The target was the Hpt domain-containing protein from Spartinivicinus: MIESHVDLDAILELKAVMEDEFAMLVETFMRDSSMRIEGMASAIAESDAYRLRELAHSMKGSCFNMGIMPLGNMCLTLEEKGKKGDIRGTETVLADIEQEYKLVEGFLKSTIN

The starting antibody Fv (heavy chain H: and light chain L:, each numbered sequentially; target residues unprefixed) was: VH: DVQLQESGPGLVKPSQSLSLTCTVTGYSNPSLYFLNWIRQFPGNKLEWMGYILADGDTDYNPSLKSRISITRDTSKNQFFLQLNSVTTEDTATYYCAILNDAVDYWGQGTLVTVSA VL: DIVLTQSPTIMSVSPGEKVTLTCSASSSISTDDLYWYQQKPGSSPKVWIYSTSKLASGVPARFSGSGSGTSYSLTISSMEAEDAASYFCLQDDTDPYTFGGGTKLELK

Here is the predicted structure of the unmutated complex.
């Protein structure tokens, strides 16, 4: 159920409050998230723990602000691995992020169509 | 609403092990939690003990590394702290916490006294 | 380990006075990774300020945070009775996470 992936009540309340601006918020979130996921893949491939940390931190913040807690916690996991400088196993966490993001993205698109 | 509650014995003898449970409610997928253990000594000093990440990976304060273990049972929404070979200096209030920047969730804390 | 030093340990302030609490770090930390916590007796800590200057939800506008590098501060523009509490800084820039020793803010 989508409720295990997003705070549905928080998102629907945000949609009601923002009205016409909600679509812009969602489109910005999706564009930024896609760019950050690609950047995190590049950072992992280059063994760039600092860049991985920075991108994961930014995406975590965006997720938490929108009530998207599971995806935000996966980003927090990558952020912590980047802080430690140990990027082993981060490919697996990123794959989980990509899978979770596709589910969240599909839901968010449904809220603006 | 996410809520955390610590439980376990309030009194432990020196050289024994301290074992605490954190039960998380109000979230349907606990395997995605990032859970910290933090303790507060009688003089109010706070110490981060360690965490367990959403993927199950752990990291511990180096001061505790040989004595600490953090584990979880995702089927019961529970996280566990074990601290071995305790002394009276391990007397503290123990908290579990989910640290999410602007919004943290902390348990109410449980006092553990280490005394002969 | 990054050591966070808070001084003074206790501060007594009259209602309406401006309060500045300080937190000094032993090495430079990112402004994204510096937090302030408020704790009242009998309660767990509560995040009060995150990312150096951002107020947590429900925190009164009289609070502000600032700083960079190794020097950080929490300011209350006008002390109120409900602000009497202990305040701790925390960094999560470098493991292990470390807290400052705290400043107990008392109403005079």
């Amino acid at each position: 159920m989508i409720e295990s992936h997003v705070d549905l009540d928080a998102i629907l309340e945000l949609k009601a409050v923002m009205e016409d601006e909600f679509a812009m918020l969602v489109e910005t979130f999706m564009r930024d998230s896609s760019m950050r996921i690609e950047g995190m893949a590049s950072a992992i491939a280059e063994s760039d723990a600092y860049r991985l940390r920075e991108l994961a931190h930014s995406m975590k913040g965006s997720c938490f602000n929108m009530g998207i807690m599971p995806l935000g916690n996966m980003c927090l996991t990558l952020e912590e691995k980047g802080k430690k400088g140990d990027i082993r196993g981060t490919e697996t966490v990123l794959a989980d992020i990509e899978q979770e993001y596709k589910l969240v993205e599909g839901f968010l698109k449904s809220t603006i169509n | 609403d996410v809520q955390l509650q610590e439980s376990g014995p309030g009194l432990v003898k020196p050289s024994q092990s301290l074992s605490l449970t954190c039960t998380v409610t109000g979230y349907s997928n606990p395997s995605l939690y990032f859970l910290n253990w933090i303790r507060q000594f009688p003089g109010n000093k706070l110490e981060w003990m360690g965490y367990i990440l959403a993927d199950g990976d752990t990291d511990y304060n180096p001061s505790l590394k040989s004595r600490i273990s953090i584990t979880r049972d995702t089927s019961k929404n529970q996280f566990f702290l074990q601290l071995n070979s305790v002394t009276t200096e391990d007397t503290a209030t123990y908290y579990c916490a989910i640290l999410n920047d602007a919004v943290d969730y902390w348990g109410q804390g449980t006092l553990v006294t280490v005394s002969a | 380990d990054i050591v966070l030093t808070q001084s003074p340990t206790i501060m007594s302030v009259s209602p309406g006075e401006k309060v500045t609490l300080t937190c000094s770090a032993s090495s430079s930390i990112s402004t994204d990774d510096l937090y302030w916590y408020q704790q009242k007796p009998g309660s767990s800590p509560k995040v009060w300020i995150y990312s150096t200057s951002k107020l947590a939800s429900g925190v009164p506008a009289r609070f502000s945070g600032s700083g960079s590098g190794t020097s950080y501060s929490l300011t209350i523009s006008s002390m109120e009775a409900e602000d009497a509490a202990s305040y701790f800084c925390l960094q999560d820039d470098t493991d292990p996470y470390t807290f400052g020793g705290g400043t107990k803010l008392e109403l005079k």

All structures and effects described here came from a model's prediction of the interface, not from measurement.

The first mutant combined H:L53->T, L:D32->L and L:D33->Q. H:L53 had rested against T77 and E80, L:D32 against H57, and L:D33 had formed salt bridges with R53 and K83. The mutant greatly underperformed the starting design in silico, which remained the template for further substitutions. No reliable pose emerged, so contacts could not explain the loss.

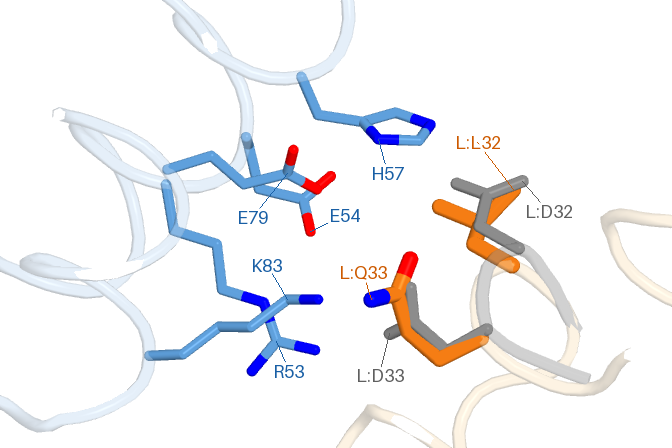
L:D33->Q and L:D32->L are laid onto the earlier pose near R53, H57 and K83, with old side chains gray, new ones orange and target residues blue. Throughout, dashed lines are the polar contacts of just the one model drawn; a bond that most other predictions lack is treated as absent in the text.

H:F34->V shrank a CDR-H1 side chain that had touched L76 and E80. The predicted effect was strongly positive, and this mutant became the template. Valine kept L76, while H:Y33 reached M69, H:A54 made a backbone hydrogen bond to T77, and H:D55 met V93. Salt bridges from H:D101 to K60 and L:D33 to R53 were lost. Removing the ring probably let the heavy-chain loops settle better against the helix.

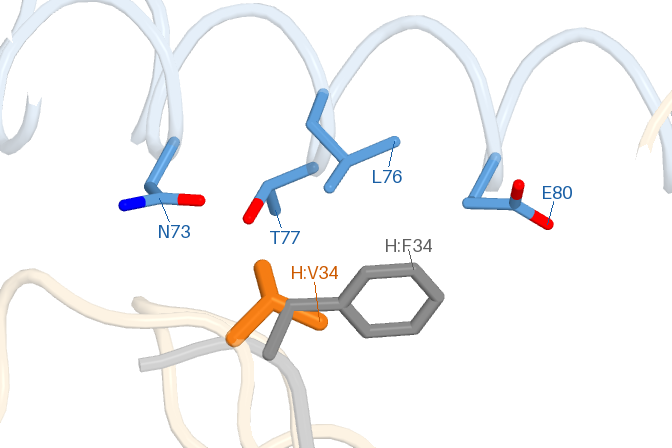
H:F34->V is shown with N73, L76, T77 and E80.

Next, H:V34->Q put an amide where valine had met L76. This was predicted to weaken binding greatly. Glutamine still touched L76, but the contacts of H:A54 with T77 and H:D55 with V93 disappeared. A longer, polar side chain apparently fitted this hydrophobic spot poorly.

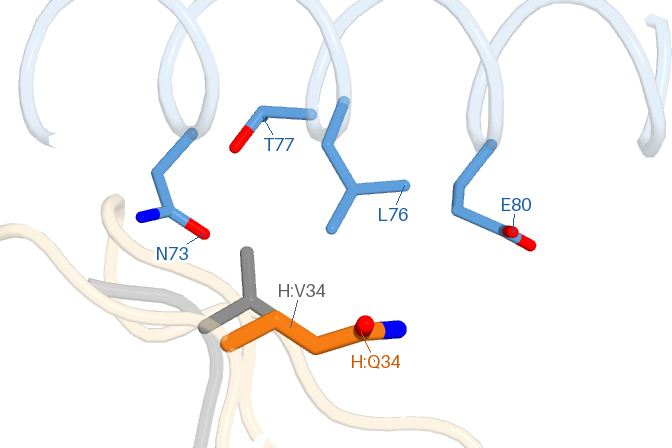
H:V34->Q appears beside N73, L76, T77 and E80.

H:V34->S was paired with H:Y51->F, altering the L76 contact and removing a hydroxyl that had hydrogen-bonded to E80. The pair underperformed the template in silico. Serine made a backbone hydrogen bond to N73 but left L76, and phenylalanine lay against E80 without bonding to it. Either loss could have mattered.

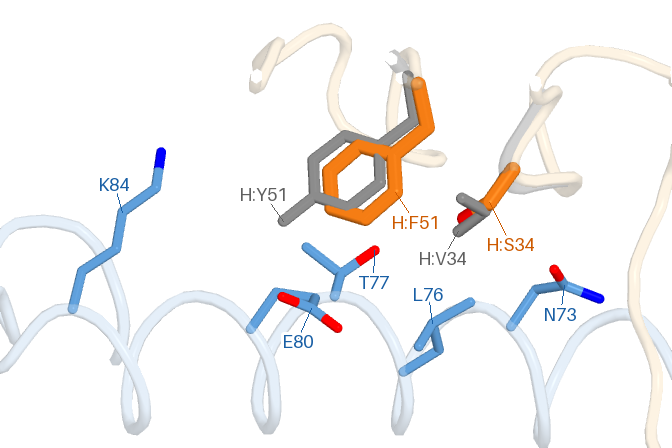
H:V34->S and H:Y51->F are drawn with N73, L76 and E80.

H:N100->W enlarged a CDR-H3 residue lying against F64 and M69, while L:Y50->L replaced a framework residue that grazed N65. Together they were expected to hurt considerably. Tryptophan kept both neighbours and hydrogen-bonded to N73, but H:Y33 lost M69, and light-chain hydrogen bonds to H57 and R53 broke. The bulky ring may have displaced other loops, though it was not tested alone.

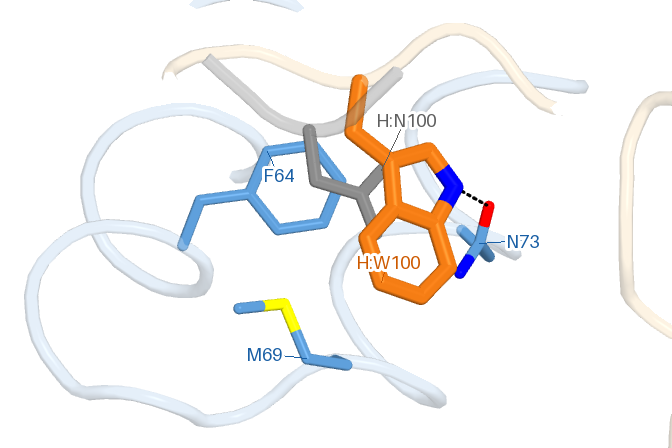
H:N100->W is shown among F64, M69 and N73.

H:Y51->T removed the ring and its hydrogen bond to E80. Predicted binding was essentially unchanged, and the template was kept. Threonine made no lasting target contact, while H:V2 reached M69 and H:L32 gained a backbone hydrogen bond to N73. The tyrosine seemed dispensable, or its loss was offset.

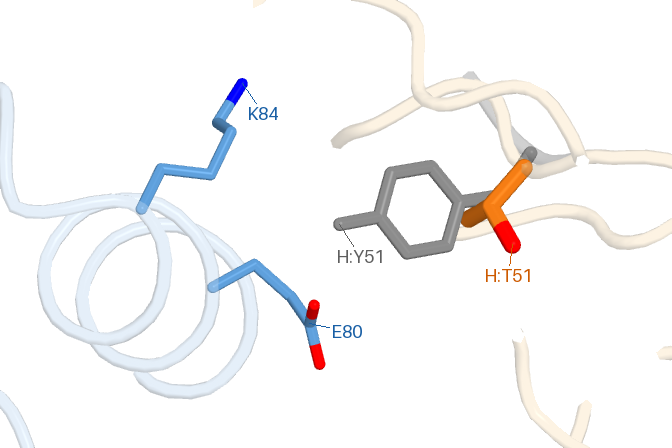
H:Y51->T appears with E80 and K84.

L:Y50->F took the hydroxyl from the tyrosine that brushed N65. The predicted effect was neutral, leaving the template in place. Phenylalanine had no persistent partner, suggesting that this peripheral position contributed little.

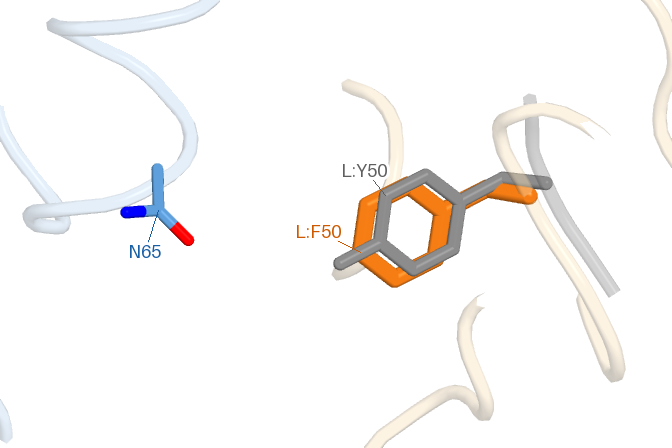
L:Y50->F is drawn near N65.

H:L32->Y, H:Y33->T and H:Y51->R replaced residues that had touched, respectively, P70, the M69 and N73 patch, and E80. The mutant matched the template in silico and was not adopted. H:Y32 added M74 and H:R51 formed a salt bridge with E80, but H:T33 only skimmed N73, and CDR-H3 lost some contact with F64 and M69. Gains and losses plausibly cancelled.

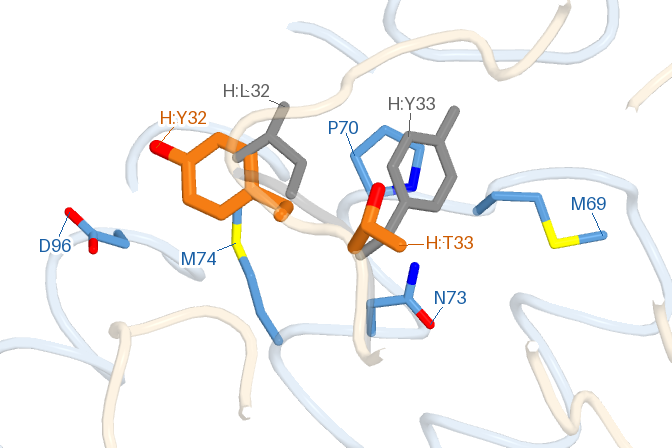
H:L32->Y and H:Y33->T are shown with M69, P70, N73 and M74.

H:D57->R reversed a CDR-H2 charge that had paired with K81 and K84. This mutant was predicted to bind more weakly. Arginine found a salt bridge with D86 but sat close to K81 and R88, whose repulsion probably made this basic patch better suited to an acid.

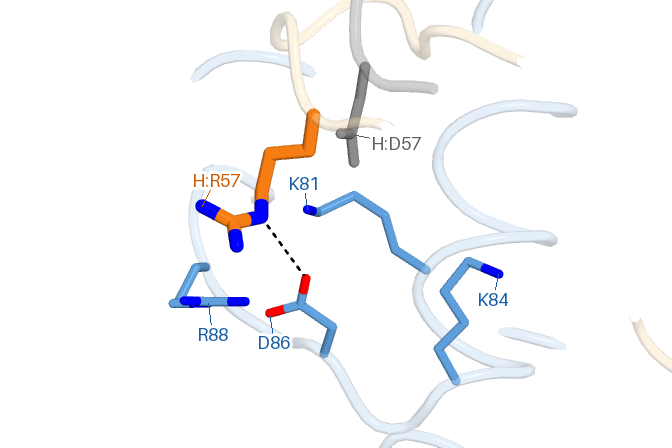
H:D57->R appears among K81, K84, D86 and R88.

H:L53->T, now alone, shortened the leucine spanning T77 and E80. The predicted effect was strongly negative. Threonine held T77 but not E80, and H:Y33 lost M69. Leucine's nonpolar reach seemed important, which may partly explain the first mutant too.

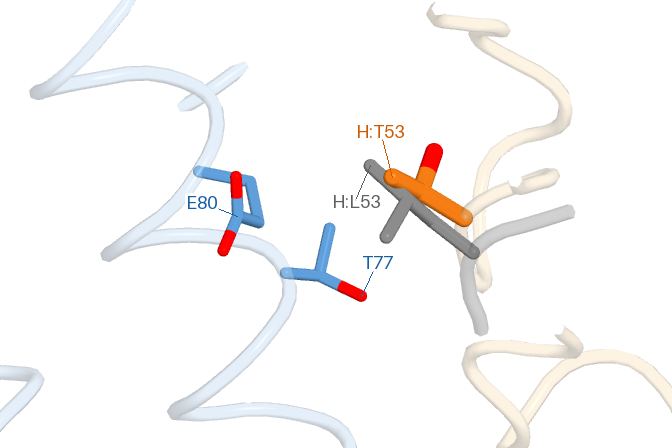
H:L53->T is drawn with T77 and E80.

H:L32->K, H:A54->I and H:N100->D came together. The leucine had touched P70, the alanine had made a backbone hydrogen bond to T77, and the asparagine had met F64 and M69. This mutant outperformed the template in silico and replaced it. Those contacts persisted, while lysine added M74, isoleucine lay across N73, M74 and T77, and aspartate hydrogen-bonded to N73. Fuller coverage of the helix was the likely benefit, though no single substitution could be credited.

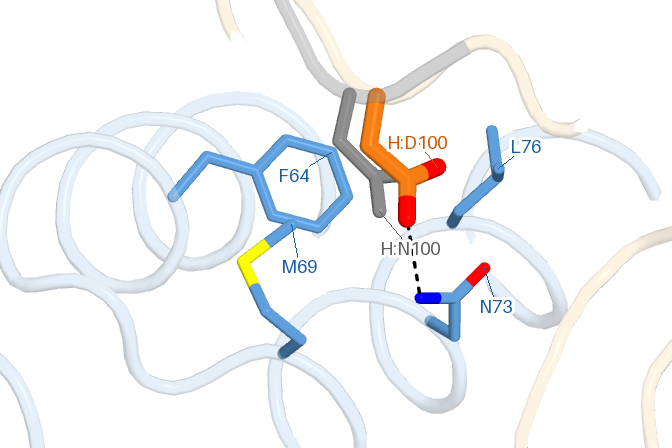
H:N100->D is shown with F64, M69, N73 and L76.

Then came H:K32->I, at P70 and M74, with L:D32->V and L:Y97->R, which replaced hydrogen-bond partners of H57 and E80. The set was predicted to weaken binding sharply. Isoleucine kept only P70, valine hardly reached H57, and arginine paired with E80 but approached K83. Lost contacts and repulsion from that lysine may have outweighed the new salt bridge.

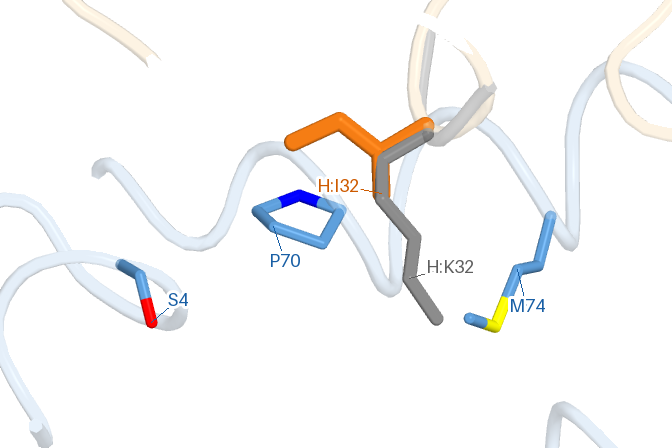
H:K32->I appears with S4, P70 and M74.

L:I29->V trimmed a CDR-L1 residue with no stable target contact. It was expected neither to help nor to hurt, and was not retained. Valine also stayed clear of the target, which probably explained the indifference.

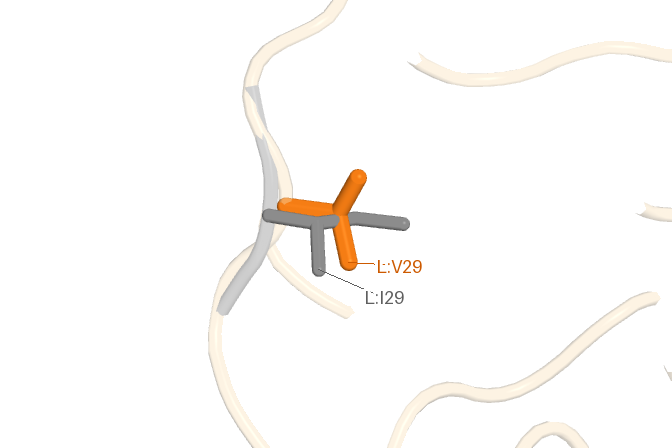
L:I29->V is shown with no target residue near enough to draw.

H:Y33->S, H:V34->H and L:Y97->K changed side chains lying against M69, L76 and E80, respectively. The mutant underperformed by a wide margin in silico. Serine lost M69, histidine kept L76 and added a hydrogen bond to N73, and lysine paired with E80 close to K83. H:I54 also lost its bond to T77. Ring loss, crowding and charge repulsion were all plausible causes.

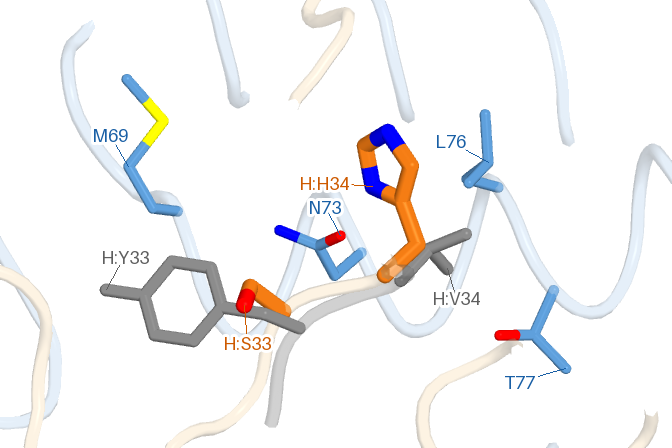
H:V34->H and H:Y33->S are drawn with M69, N73, L76 and T77.

H:Y27->L and H:S28->D altered CDR-H1 residues that had only brushed E3 and S4. The pair was predicted to strengthen binding and was carried into the template. Leucine made no consistent contact, aspartate settled against S4, and H:Y33 gained P70 and N73 as H:K32 let go of P70. The benefit may have come from reseating the loop, through either substitution or both.

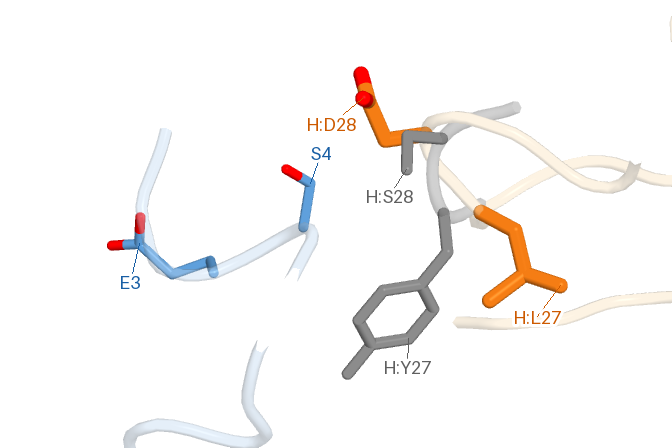
H:S28->D and H:Y27->L appear near E3 and S4.

H:P30->A changed a residue without a regular target partner, and H:D100->G removed a side chain engaging F64, M69 and N73. The prediction hardly moved, so the template stayed. Alanine remained out of contact and glycine scarcely reached F64 and M69, suggesting that the aspartate was not essential.

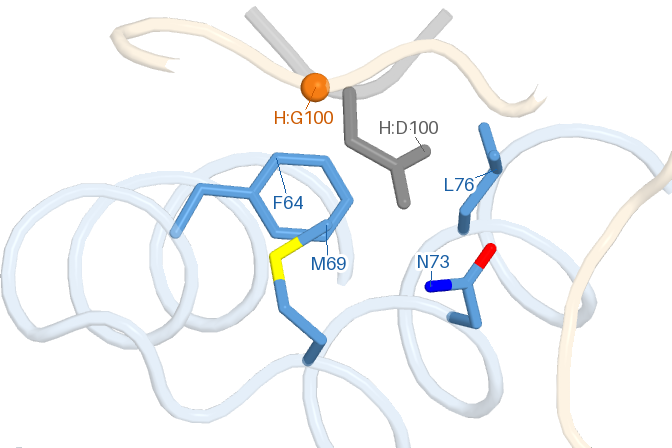
H:D100->G is shown beside F64, M69, N73 and L76.

H:Y33->V, H:D59->E and H:D100->Y followed. H:Y33 had covered M69, P70 and N73, H:D59 had grazed K84, and H:D100 had engaged F64, M69 and N73. The mutant was predicted to bind far more weakly. Its pose shifted: glutamate paired with K84, but valine retained little contact and the new tyrosine lacked the bond to N73. Losing one ring, adding the other, or both may have unseated the heavy chain.

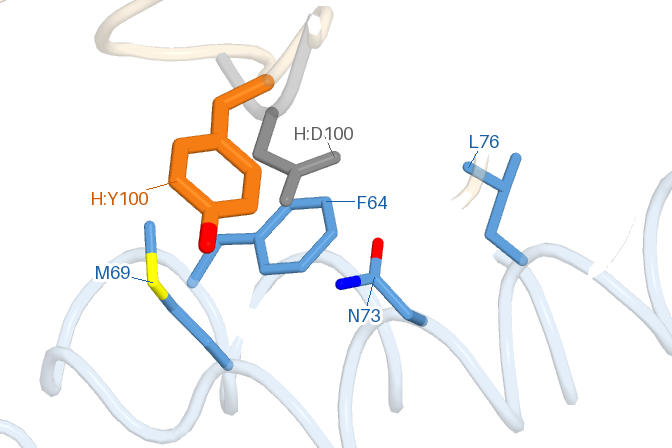
H:D100->Y is drawn with F64, M69, N73 and L76.

H:K32->L changed a residue now only skimming P70, N73 and M74, while L:D95->S removed an acid paired with K83 but close to E80. The predicted effect was negligible, and neither was kept. Leucine touched P70 and serine made no sustained contact. Losing an attraction and a repulsion together may have evened out.

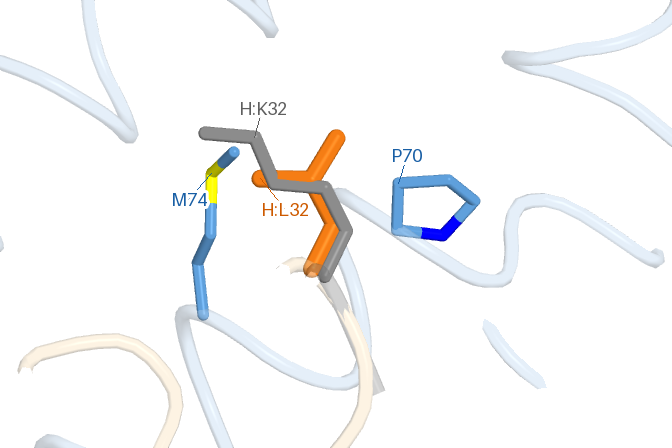
H:K32->L appears with P70 and M74.

The best design overall carried H:Y27->L, H:S28->D, H:L32->K, H:F34->V, H:A54->I and H:N100->D, and was predicted to bind much more tightly than the start: VH: DVQLQESGPGLVKPSQSLSLTCTVTGLDNPSKYVLNWIRQFPGNKLEWMGYILIDGDTDYNPSLKSRISITRDTSKNQFFLQLNSVTTEDTATYYCAILDDAVDYWGQGTLVTVSA VL: DIVLTQSPTIMSVSPGEKVTLTCSASSSISTDDLYWYQQKPGSSPKVWIYSTSKLASGVPARFSGSGSGTSYSLTISSMEAEDAASYFCLQDDTDPYTFGGGTKLELK

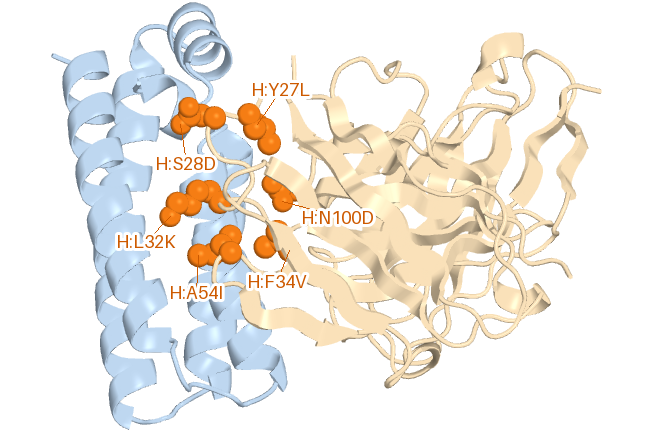
The final complex is shown with the target pale blue, the binder pale orange and the substituted side chains as orange spheres.

The predictions favored a close, largely nonpolar fit along the target's helical surface from M69 to E80. The clearest preferences were for compact, hydrophobic H:V34 against L76, rather than phenylalanine or glutamine, for the reach of H:L53 across T77 and E80, and for acidic H:D57 near K81. Combined substitutions gave less direct support to aromatic H:Y33 over M69 and P70, hydrophobic H:I54 at M74 and T77, and H:L27 with H:D28 near S4.

Positions H:32, H:51 and L:29 tolerated change, and H:100 accepted small residues. Mutants with a large ring at H:100, a positive charge at L:97 near K83, or a hydrophobic replacement for L:D32 at H57 all underperformed badly in silico, although each carried other substitutions too. Overall, the predictions favored preserving the fit of neighbouring loops over adding a salt bridge or hydrogen bond at their expense.